The target is a cupin type-2 domain-containing protein from Pseudomonadota.

Target sequence: MAAAGPGADEHAPIKVTKAGSAASAAGPASYFTGTVRIDAPFQSDAPARVGGATVTFEPGARTAWHTHPLGQTLIVTAGAGRVQEWGKPAQEIRPGDIVWIPPGVKHWHGANATVAMSHIAIAEAVDGSPVTWLEQVSDAQYQGN

Starting minibinder: SDEEEFREILRRARRLVRKLGEYLPYRWYSIMIQRDDKGGYAFSIYDSDGNVVIEGDSDTTDDELEEMLEDYVR

This is the structural model for those sequences.
């Protein structure tokens, strides 16, 4: 009597991606200033539209200004970082902090000037794109000028 | 205005990404929008490997953008 109704096996299996199994990648220079590593990228299967990665910034490194159509969550895992909304003061972020950037908010994030930072980034795609990248964050902007 | 130009270029970029998804489902793209040297906006669409799929500006016609899309999906 192990027979289940129709479709009992009609799902993708639970997938475990082991830590360290994906090759580390350099963050593309188009999206970042300074040295950035991208690790453990993930993207859900349809109908979910969530994806992300672990992103590690050397001191002074940061994203370009950008927006996310459905927002972005950052979970800081190591070091000391910054996040800044366009037109507002930067905020320091530390391990264990969770950052929510609302949809359409122009912002950047990265390491502070002296300490590297790692975070998990999570975003959702609209029509196949999770992000709109804008201009690079200048040194003056990074330093608060 | 600058804001109207930005919104229009973003709208065109998003439409192209949606159309790419009709040909090549389950792929993600990044949109980039930057000021161009003519005082307007340019955009680029990148695939998940970082390759340029489409690029254009306010002077680029919809037919030119469609041709780039068709070239990529072939």
């Amino acid at each position: 009597m192990a027979a289940a109704g129709p479709g009992a096996d009609e799902h993708a299996p639970i997938k475990v991606t082991k830590a360290g199994s994906a090759a580390s990648a350099a963050g593309p220079a188009s999206y970042f200033t300074g040295t950035v590593r991208i690790d453990a990228p993930f993207q859900s299967d349809a109908p979910a539209r969530v994806g992300g990665a672990t992103v590690t910034f050397e001191p002074g490194a940061r994203t370009a200004w950008h927006t996310h159509p459905l927002g972005q969550t950052l979970i800081v895992t190591a070091g000391a970082g910054r996040v800044q909304e366009w037109g507002k003061p930067a905020q320091e972020i530390r391990p264990g902090d969770i950052v929510w950037i609302p949809p359409g908010v122009k912002h950047w994030h990265g390491a502070n000037a002296t300490v590297a930072m790692s975070h998990i980034a999570i975003a959702e795609a609209v029509d196949g794109s999770p992000v709109t990248w804008l201009e690079q964050v200048s040194d003056a902007q990074y330093q608060g000028n | 205005s600058d804001e109207e130009e930005f919104r229009e270029i973003l709208r065109r970029a998003r439409r192209l990404v949606r159309k790419l998804g009709e040909y090549l489902p389950y792929r993600w793209y990044s949109i980039m929008i930057q000021r161009d040297d003519k005082g307007g906006y340019a955009f680029s669409i990148y695939d998940s490997d970082g390759n340029v799929v489409i690029e254009g500006d306010s002077d680029t016609t919809d037919d030119e953008l469609e041709e780039m899309l068709e070239d990529y999906v072939r």

All structures and binding outcomes here are computed by a model, and none has been measured.

The first variant changes the binder by p.Ile33Glu, and predicted binding is much weaker. Ile33 sits on the binder's first strand, pairing its backbone with target Trp133 and resting its side chain against target Thr132. Glutamate keeps the backbone hydrogen bond but loses the packing, which suggests that strand pairing needs the support of a nonpolar side chain here. The starting design remains the template, the best design so far and the base for the next mutation.

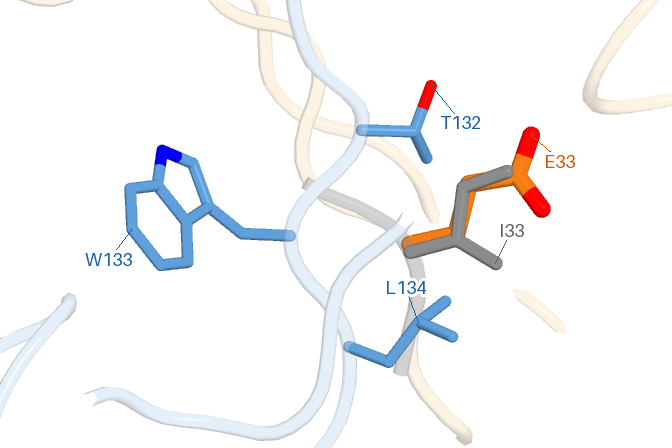
The p.Ile33Glu site, with the old side chain in gray, the new one in orange, and target Thr132, Trp133 and Leu134 in blue. These views use one predicted model apiece and draw its polar contacts as dashes; the description keeps to bonds found in a majority of the models.

With p.Arg14Lys/p.Val17Ala/p.Asp63Glu, computed binding goes down. On the binder's first helix, Val17 lies against target Gly128, whereas the shorter alanine only grazes that loop. Lys14 gives up arginine's faint contact with target Pro69, and binder position 63 stays off the interface. Binder Arg18 gains a backbone bond to target Asp127, but binder Trp28 loses target Gly128. Looser packing on this loop is a plausible cause, though no mutation is isolated.

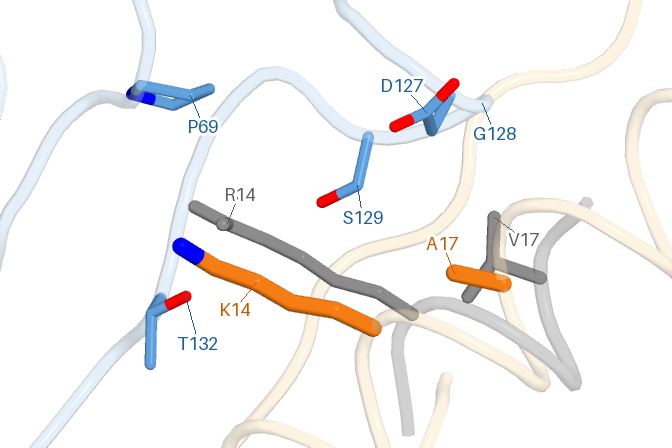
Mutations p.Val17Ala and p.Arg14Lys beside target Pro69, Asp127, Gly128, Ser129 and Thr132.

The single mutation p.Ile31Met is computed to be unfavorable. On the first strand, methionine preserves the backbone bonds to target Val131 and Trp133 and the packing against Thr132, but loses isoleucine's contact with target Ser129. Both residues are hydrophobic, so shape probably matters here.

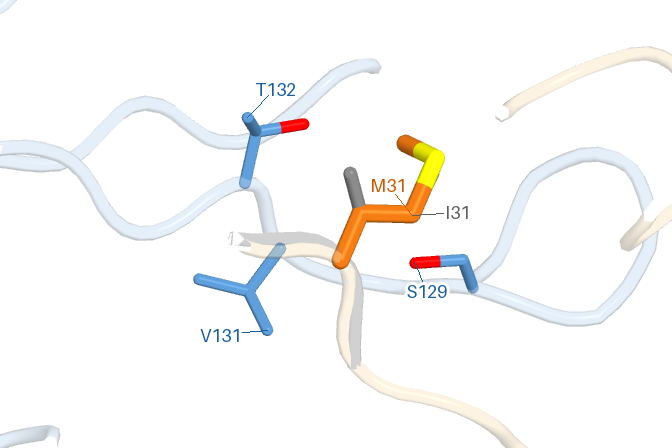
A close-up of p.Ile31Met with target Ser129, Val131 and Thr132.

For p.Tyr26Phe/p.Trp28Phe/p.Ile31Val, the predicted effect is strongly negative. Trp28, in a binder loop, nestles among target Gln43, Arg49, Val50, Gly51, Ala125, Gly128 and Pro130. The smaller phenylalanine ring misses both glycines. Binder Val31 no longer reaches target Ser129, while Phe26 still meets target Ala46. Each swap is conservative, but the packing losses may add up.

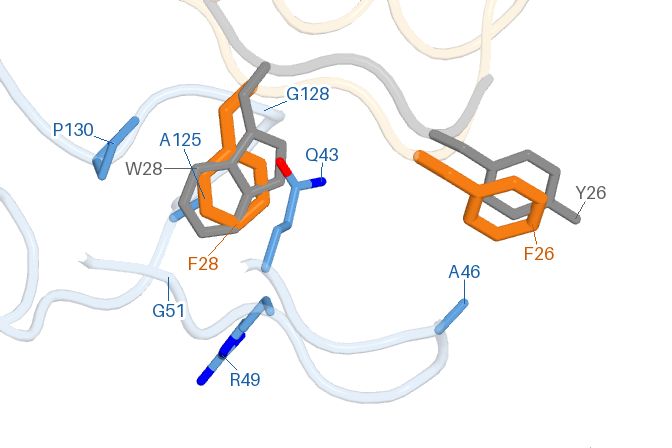
Mutations p.Trp28Phe and p.Tyr26Phe among target Gln43, Ala46, Arg49, Gly51, Ala125, Gly128 and Pro130.

Predicted binding is about the same with p.Tyr29Asn. This binder loop residue hydrogen-bonds to target Gly128 and Ser129 through its backbone, and asparagine does so too. The aromatic ring appears dispensable, and the template stays as it is.

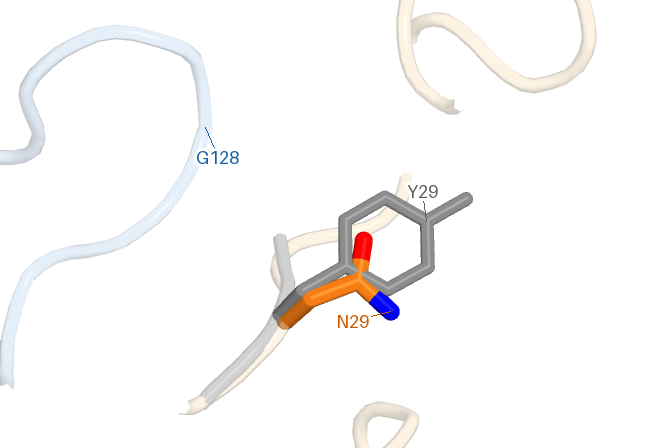
The p.Tyr29Asn site next to target Gly128.

Combining p.Leu10Phe/p.Arg18His/p.Ile33Val sends computed binding sharply down. On the first helix, Phe10 makes fuller contact with target Thr132 than leucine did, but His18 retains little of arginine's packing on target Asp127. On the strand, binder Val33 loses target Thr132 and Ile31 loses target Ser129. The loss at position 33 echoes the glutamate variant, although the helix mutations may share the blame.

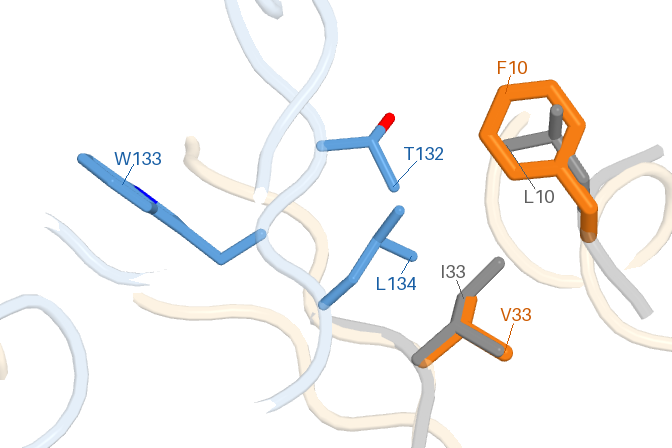
Mutations p.Ile33Val and p.Leu10Phe with target Thr132, Trp133 and Leu134.

The variant p.Arg14Ile/p.Ile31Thr/p.Met32Ile is computed to be highly unfavorable. In the template, Ile31 lies against target Ser129 and Thr132, Met32 against target Ser30, Tyr31 and Trp133, and Arg14 just brushes target Pro69. The model cannot place the mutated binder reliably, so there are no new contacts to explain the result.

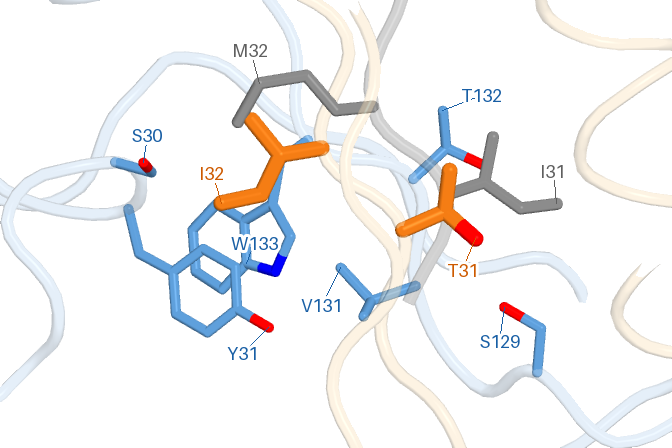
The p.Ile31Thr and p.Met32Ile sites with target Ser30, Tyr31, Ser129, Val131, Thr132 and Trp133.

With p.Tyr29Phe/p.Tyr46Glu/p.Ser48Met, predicted binding is stronger. On the binder's second strand, Glu46 keeps tyrosine's packing against target Tyr31 and adds a hydrogen bond to it, a natural role for a carboxylate near a phenol. In the following loop, Met48 reaches the nonpolar ring of target Pro130, where serine had no lasting contact. Binder Phe29 keeps the same backbone bonds. Positions 46 and 48 are the likelier contributors, but their effects cannot be separated. All three mutations enter the template.

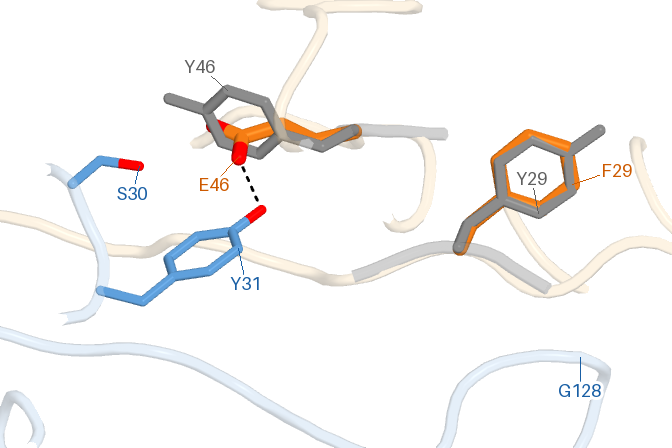
Mutations p.Tyr29Phe and p.Tyr46Glu alongside target Ser30, Tyr31 and Gly128.

On this template, p.Ile33His has a large negative predicted effect. Histidine holds the backbone bond to target Trp133 but packs against target Leu134 instead of Thr132. A new hydrogen bond from binder Ser30 to target Tyr31 does not make up the difference. Like glutamate and valine, this flat, polar ring seems unable to reproduce isoleucine's fit on target Thr132.

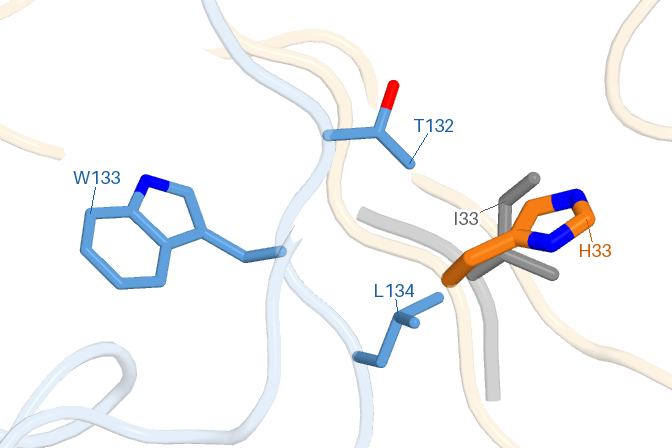
A close-up of p.Ile33His with target Thr132, Trp133 and Leu134.

Computed binding hardly moves with p.Phe29Gly, and the template keeps Phe29. Even with no side chain, the backbone bonds to target Gly128 and Ser129 survive, supporting a mainly backbone role. Elsewhere, binder Arg18 and Arg27 gain hydrogen bonds to target Asp127 and Ser44 respectively, while binder Tyr26 loses target Ala46.

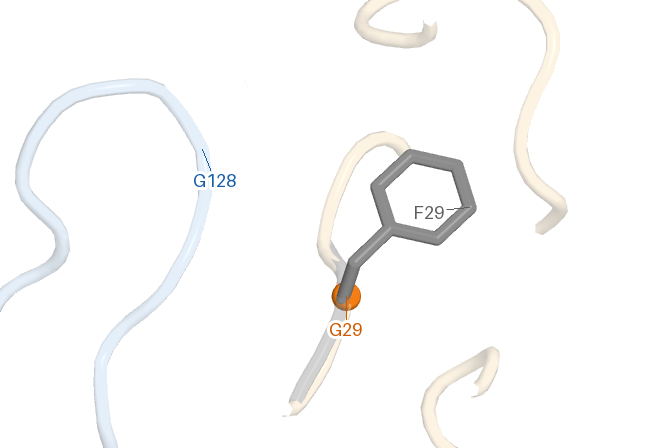
The p.Phe29Gly site beside target Gly128.

Predicted binding is far weaker after p.Val17Phe. Valine fits against target Gly128 in the template, and the mutant yields no trustworthy arrangement of the complex. A bulky ring may crowd the space between the binder helix and the target loop, but no contacts are available to confirm that.

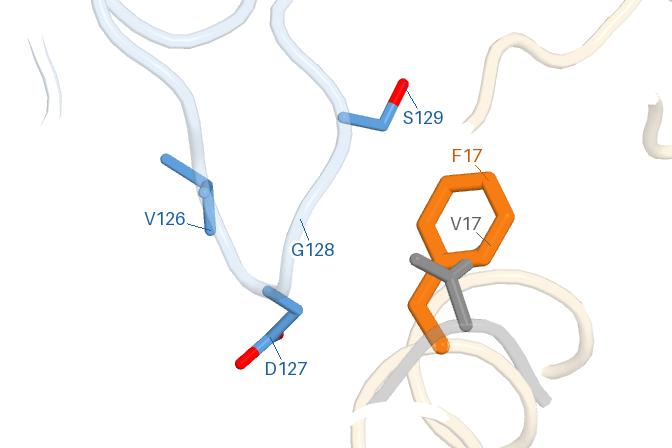
Mutation p.Val17Phe with target Val126, Asp127, Gly128 and Ser129.

The predicted effect of p.Phe29Ile/p.Glu46Ser/p.Asp49Asn is strongly negative. Binder Ser46 loses the hydrogen bond and most of the contact with target Tyr31, and Asn49 drops a marginal contact with target Pro28. Ile29 adds packing on target Gly128 and Ser129, yet its binder neighbor Trp28 loses target Arg49, Ala125 and Gly128. Either the shortened residue 46 or the disturbed tryptophan could account for the decline.

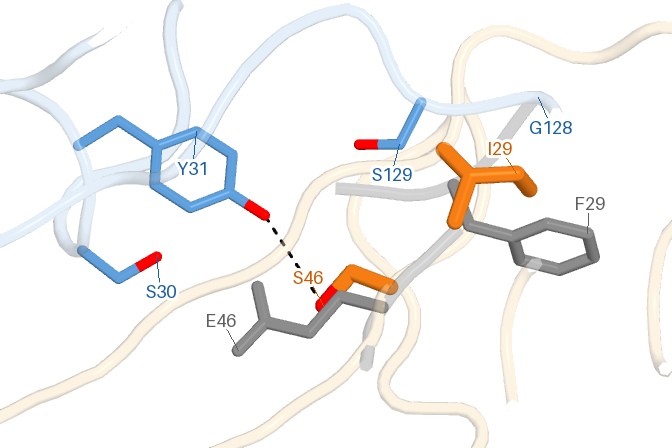
Mutations p.Phe29Ile and p.Glu46Ser near target Ser30, Tyr31, Gly128 and Ser129.

For p.Val17Glu/p.Ile31Ser/p.Met32Arg, computed binding goes down steeply. New hydrogen bonds do form, from binder Glu17 to target Ser129 and from binder Ser31 to target Val131 and Thr132. However, serine lacks isoleucine's packing on Thr132, Arg32 loses target Ser30, and binder Glu46 stops packing against target Tyr31. Polar groups must shed water to enter an interface, so their bonds may not repay the nonpolar contact given up.

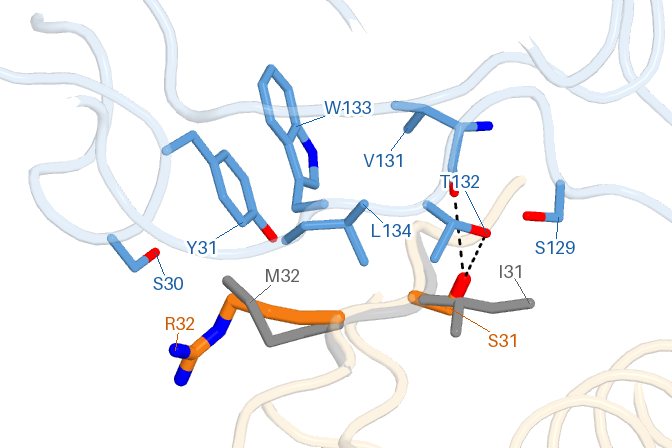
Mutations p.Ile31Ser and p.Met32Arg with target Ser30, Tyr31, Ser129 and Val131 through Leu134.

The mutation p.Trp28Tyr is computed to be unfavorable. Tyrosine still reaches target Gln43, Arg49, Ala125 and Gly128, but not Val50, Gly51 or Pro130. This variant isolates binder position 28, and it suggests that a single aromatic ring covers too little of the surface that tryptophan's fused rings span.

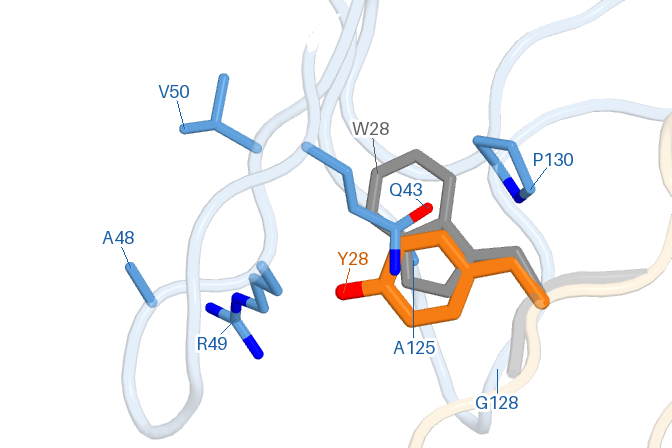
The p.Trp28Tyr site among target Gln43, Ala48, Arg49, Val50, Ala125, Gly128 and Pro130.

With p.Trp28Leu/p.Gln34Phe/p.Asp49Tyr, predicted binding is much weaker. Of tryptophan's target partners, leucine retains only Gln43, Gly128 and Pro130. The new aromatics at binder positions 34 and 49 find no stable contact where their predecessors had slight ones, and binder Tyr26 loses a backbone hydrogen bond to target Gln43. The result fits the need for a broad side chain at position 28, though the other mutations may contribute.

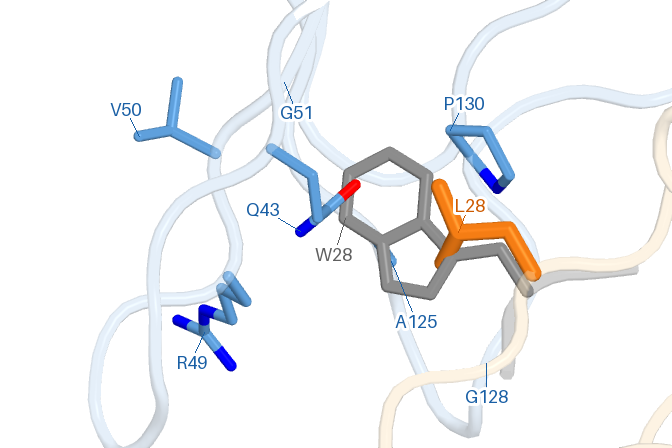
Mutation p.Trp28Leu with target Gln43, Arg49, Val50, Gly51, Ala125, Gly128 and Pro130.

The combination p.Leu10Tyr/p.Val17Ala/p.Ile31Pro is computed to be very unfavorable. Proline has no amide hydrogen to donate, and binder Pro31 loses both the backbone bond to target Val131 and the packing on Thr132. Ala17 again only skims the target loop, and binder Tyr26 and Trp28 lose target Gln43 and Gly128 respectively. Binder Tyr10 meets target Thr132 and Arg14 gains bonds to target Val126 and Ser129, apparently too little to offset the damage.

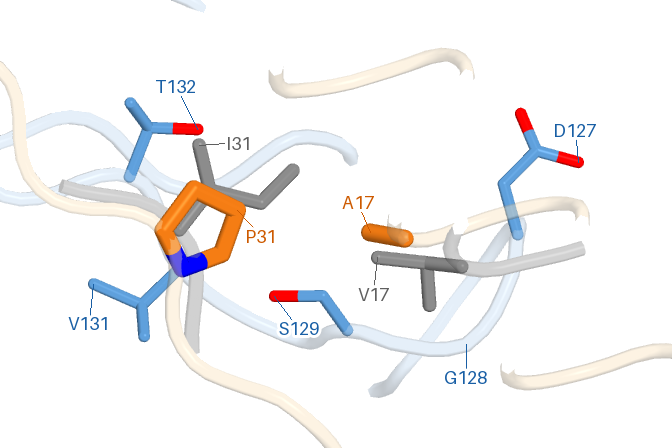
Mutations p.Ile31Pro and p.Val17Ala beside target Asp127, Gly128, Ser129, Val131 and Thr132.

Computed binding goes up with p.Gly21His. Glycine at this point on the first helix makes no lasting target contact, whereas histidine settles against target Asp127 and Gly128. A polar ring plausibly suits this polar loop, and replacing glycine may also steady the helix. Binder Tyr26 loses its packing on target Ala46, seemingly an affordable cost. His21 joins the template.

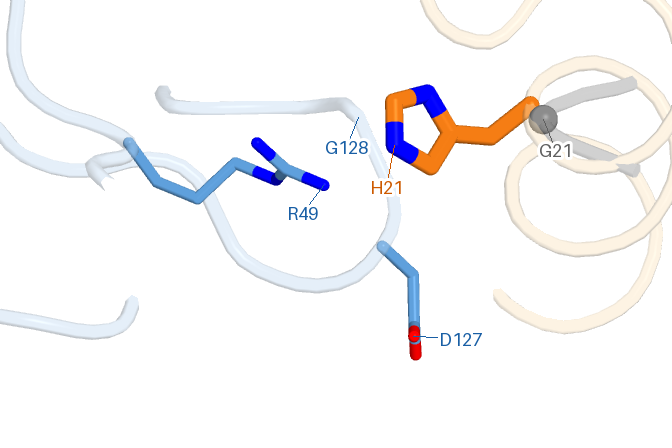
A close-up of p.Gly21His with target Arg49, Asp127 and Gly128.

The predicted effect of p.Arg14Lys/p.Met32Leu/p.Leu69Ala is roughly neutral, so the template is unchanged. Binder Leu32 keeps target Trp133 while losing target Ser30 and Tyr31. Lys14 sheds only glancing contacts, and position 69, on the binder's second helix, has no steady contact either way. The lost contacts appear to count for little, which also points away from Lys14 as the cause of the earlier decline with Ala17.

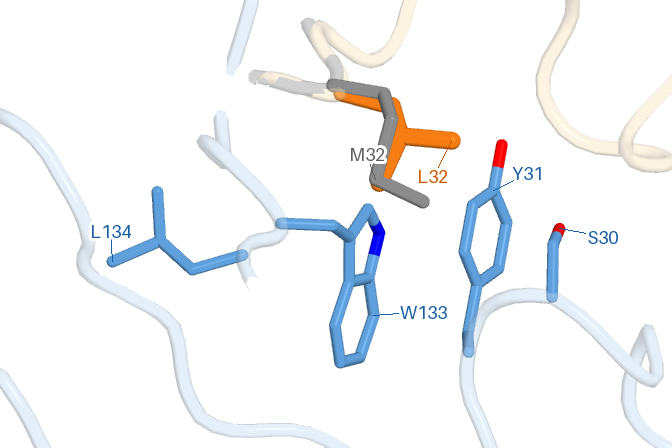
The p.Met32Leu site with target Ser30, Tyr31, Trp133 and Leu134.

On its own, p.Met32Lys leaves predicted binding essentially level and is not carried forward. Like leucine, lysine keeps only the contact with target Trp133, probably through the hydrocarbon part of its side chain. Binder position 32 thus seems much more tolerant than its strand neighbors.

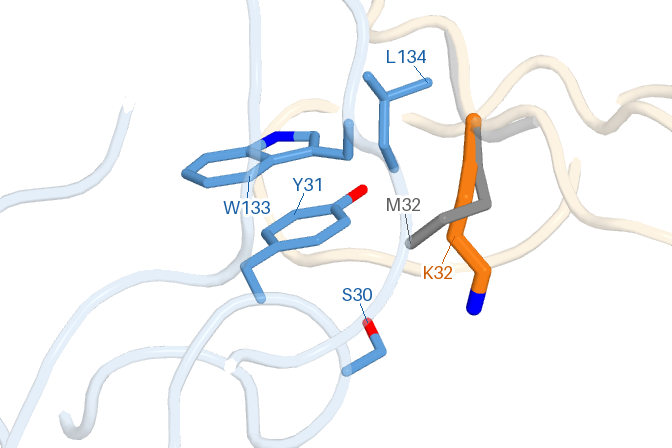
Mutation p.Met32Lys next to target Ser30, Tyr31, Trp133 and Leu134.

The best design overall carries p.Gly21His/p.Tyr29Phe/p.Tyr46Glu/p.Ser48Met. Its predicted binding is much stronger than that of the starting design, and its interface is modelled with confidence.

Final sequence: SDEEEFREILRRARRLVRKLHEYLPYRWFSIMIQRDDKGGYAFSIEDMDGNVVIEGDSDTTDDELEEMLEDYVR

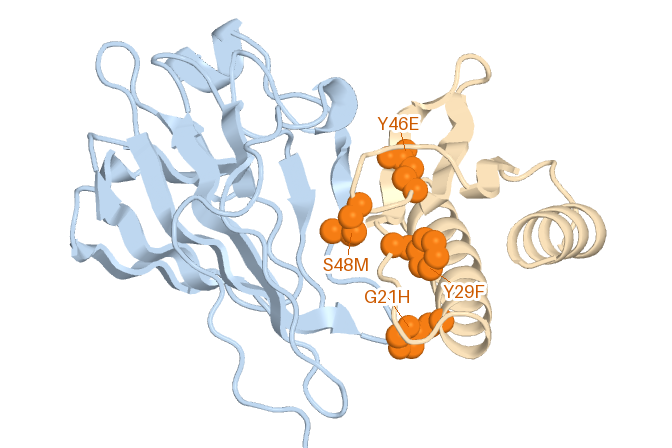
The whole final complex, with the target in pale blue, the binder in pale orange and the side chains that differ from the start as orange spheres.

Against this target, the predictions favor a binder strand that pairs with the backbone of target Val131 and Trp133, with isoleucines at binder positions 31 and 33 packing against target Thr132. They also favor tryptophan at binder position 28, spanning the surface formed by target Gln43, Arg49 to Gly51, Ala125, Gly128 and Pro130. On the binder helix, the preferred residues are a compact valine at 17, which rests on target Ser129 in the final model, and histidine at 21, against target Asp127 and Gly128. Binder Arg18 and Phe6 add packing on target Asp127 and Leu134. Binder Glu46, bonded to target Tyr31, and Met48, lying on target Pro130, are favored together, with their separate shares unknown.

There is more freedom at binder position 29, where asparagine and glycine preserve the backbone bonds, and at 32, where leucine and lysine still reach target Trp133. The predictions argue against shrinking binder Trp28, replacing either strand isoleucine or putting a bulky ring at 17. Variants with several mutations also caution against proline in the pairing strand and against trading close nonpolar packing for extra hydrogen bonds.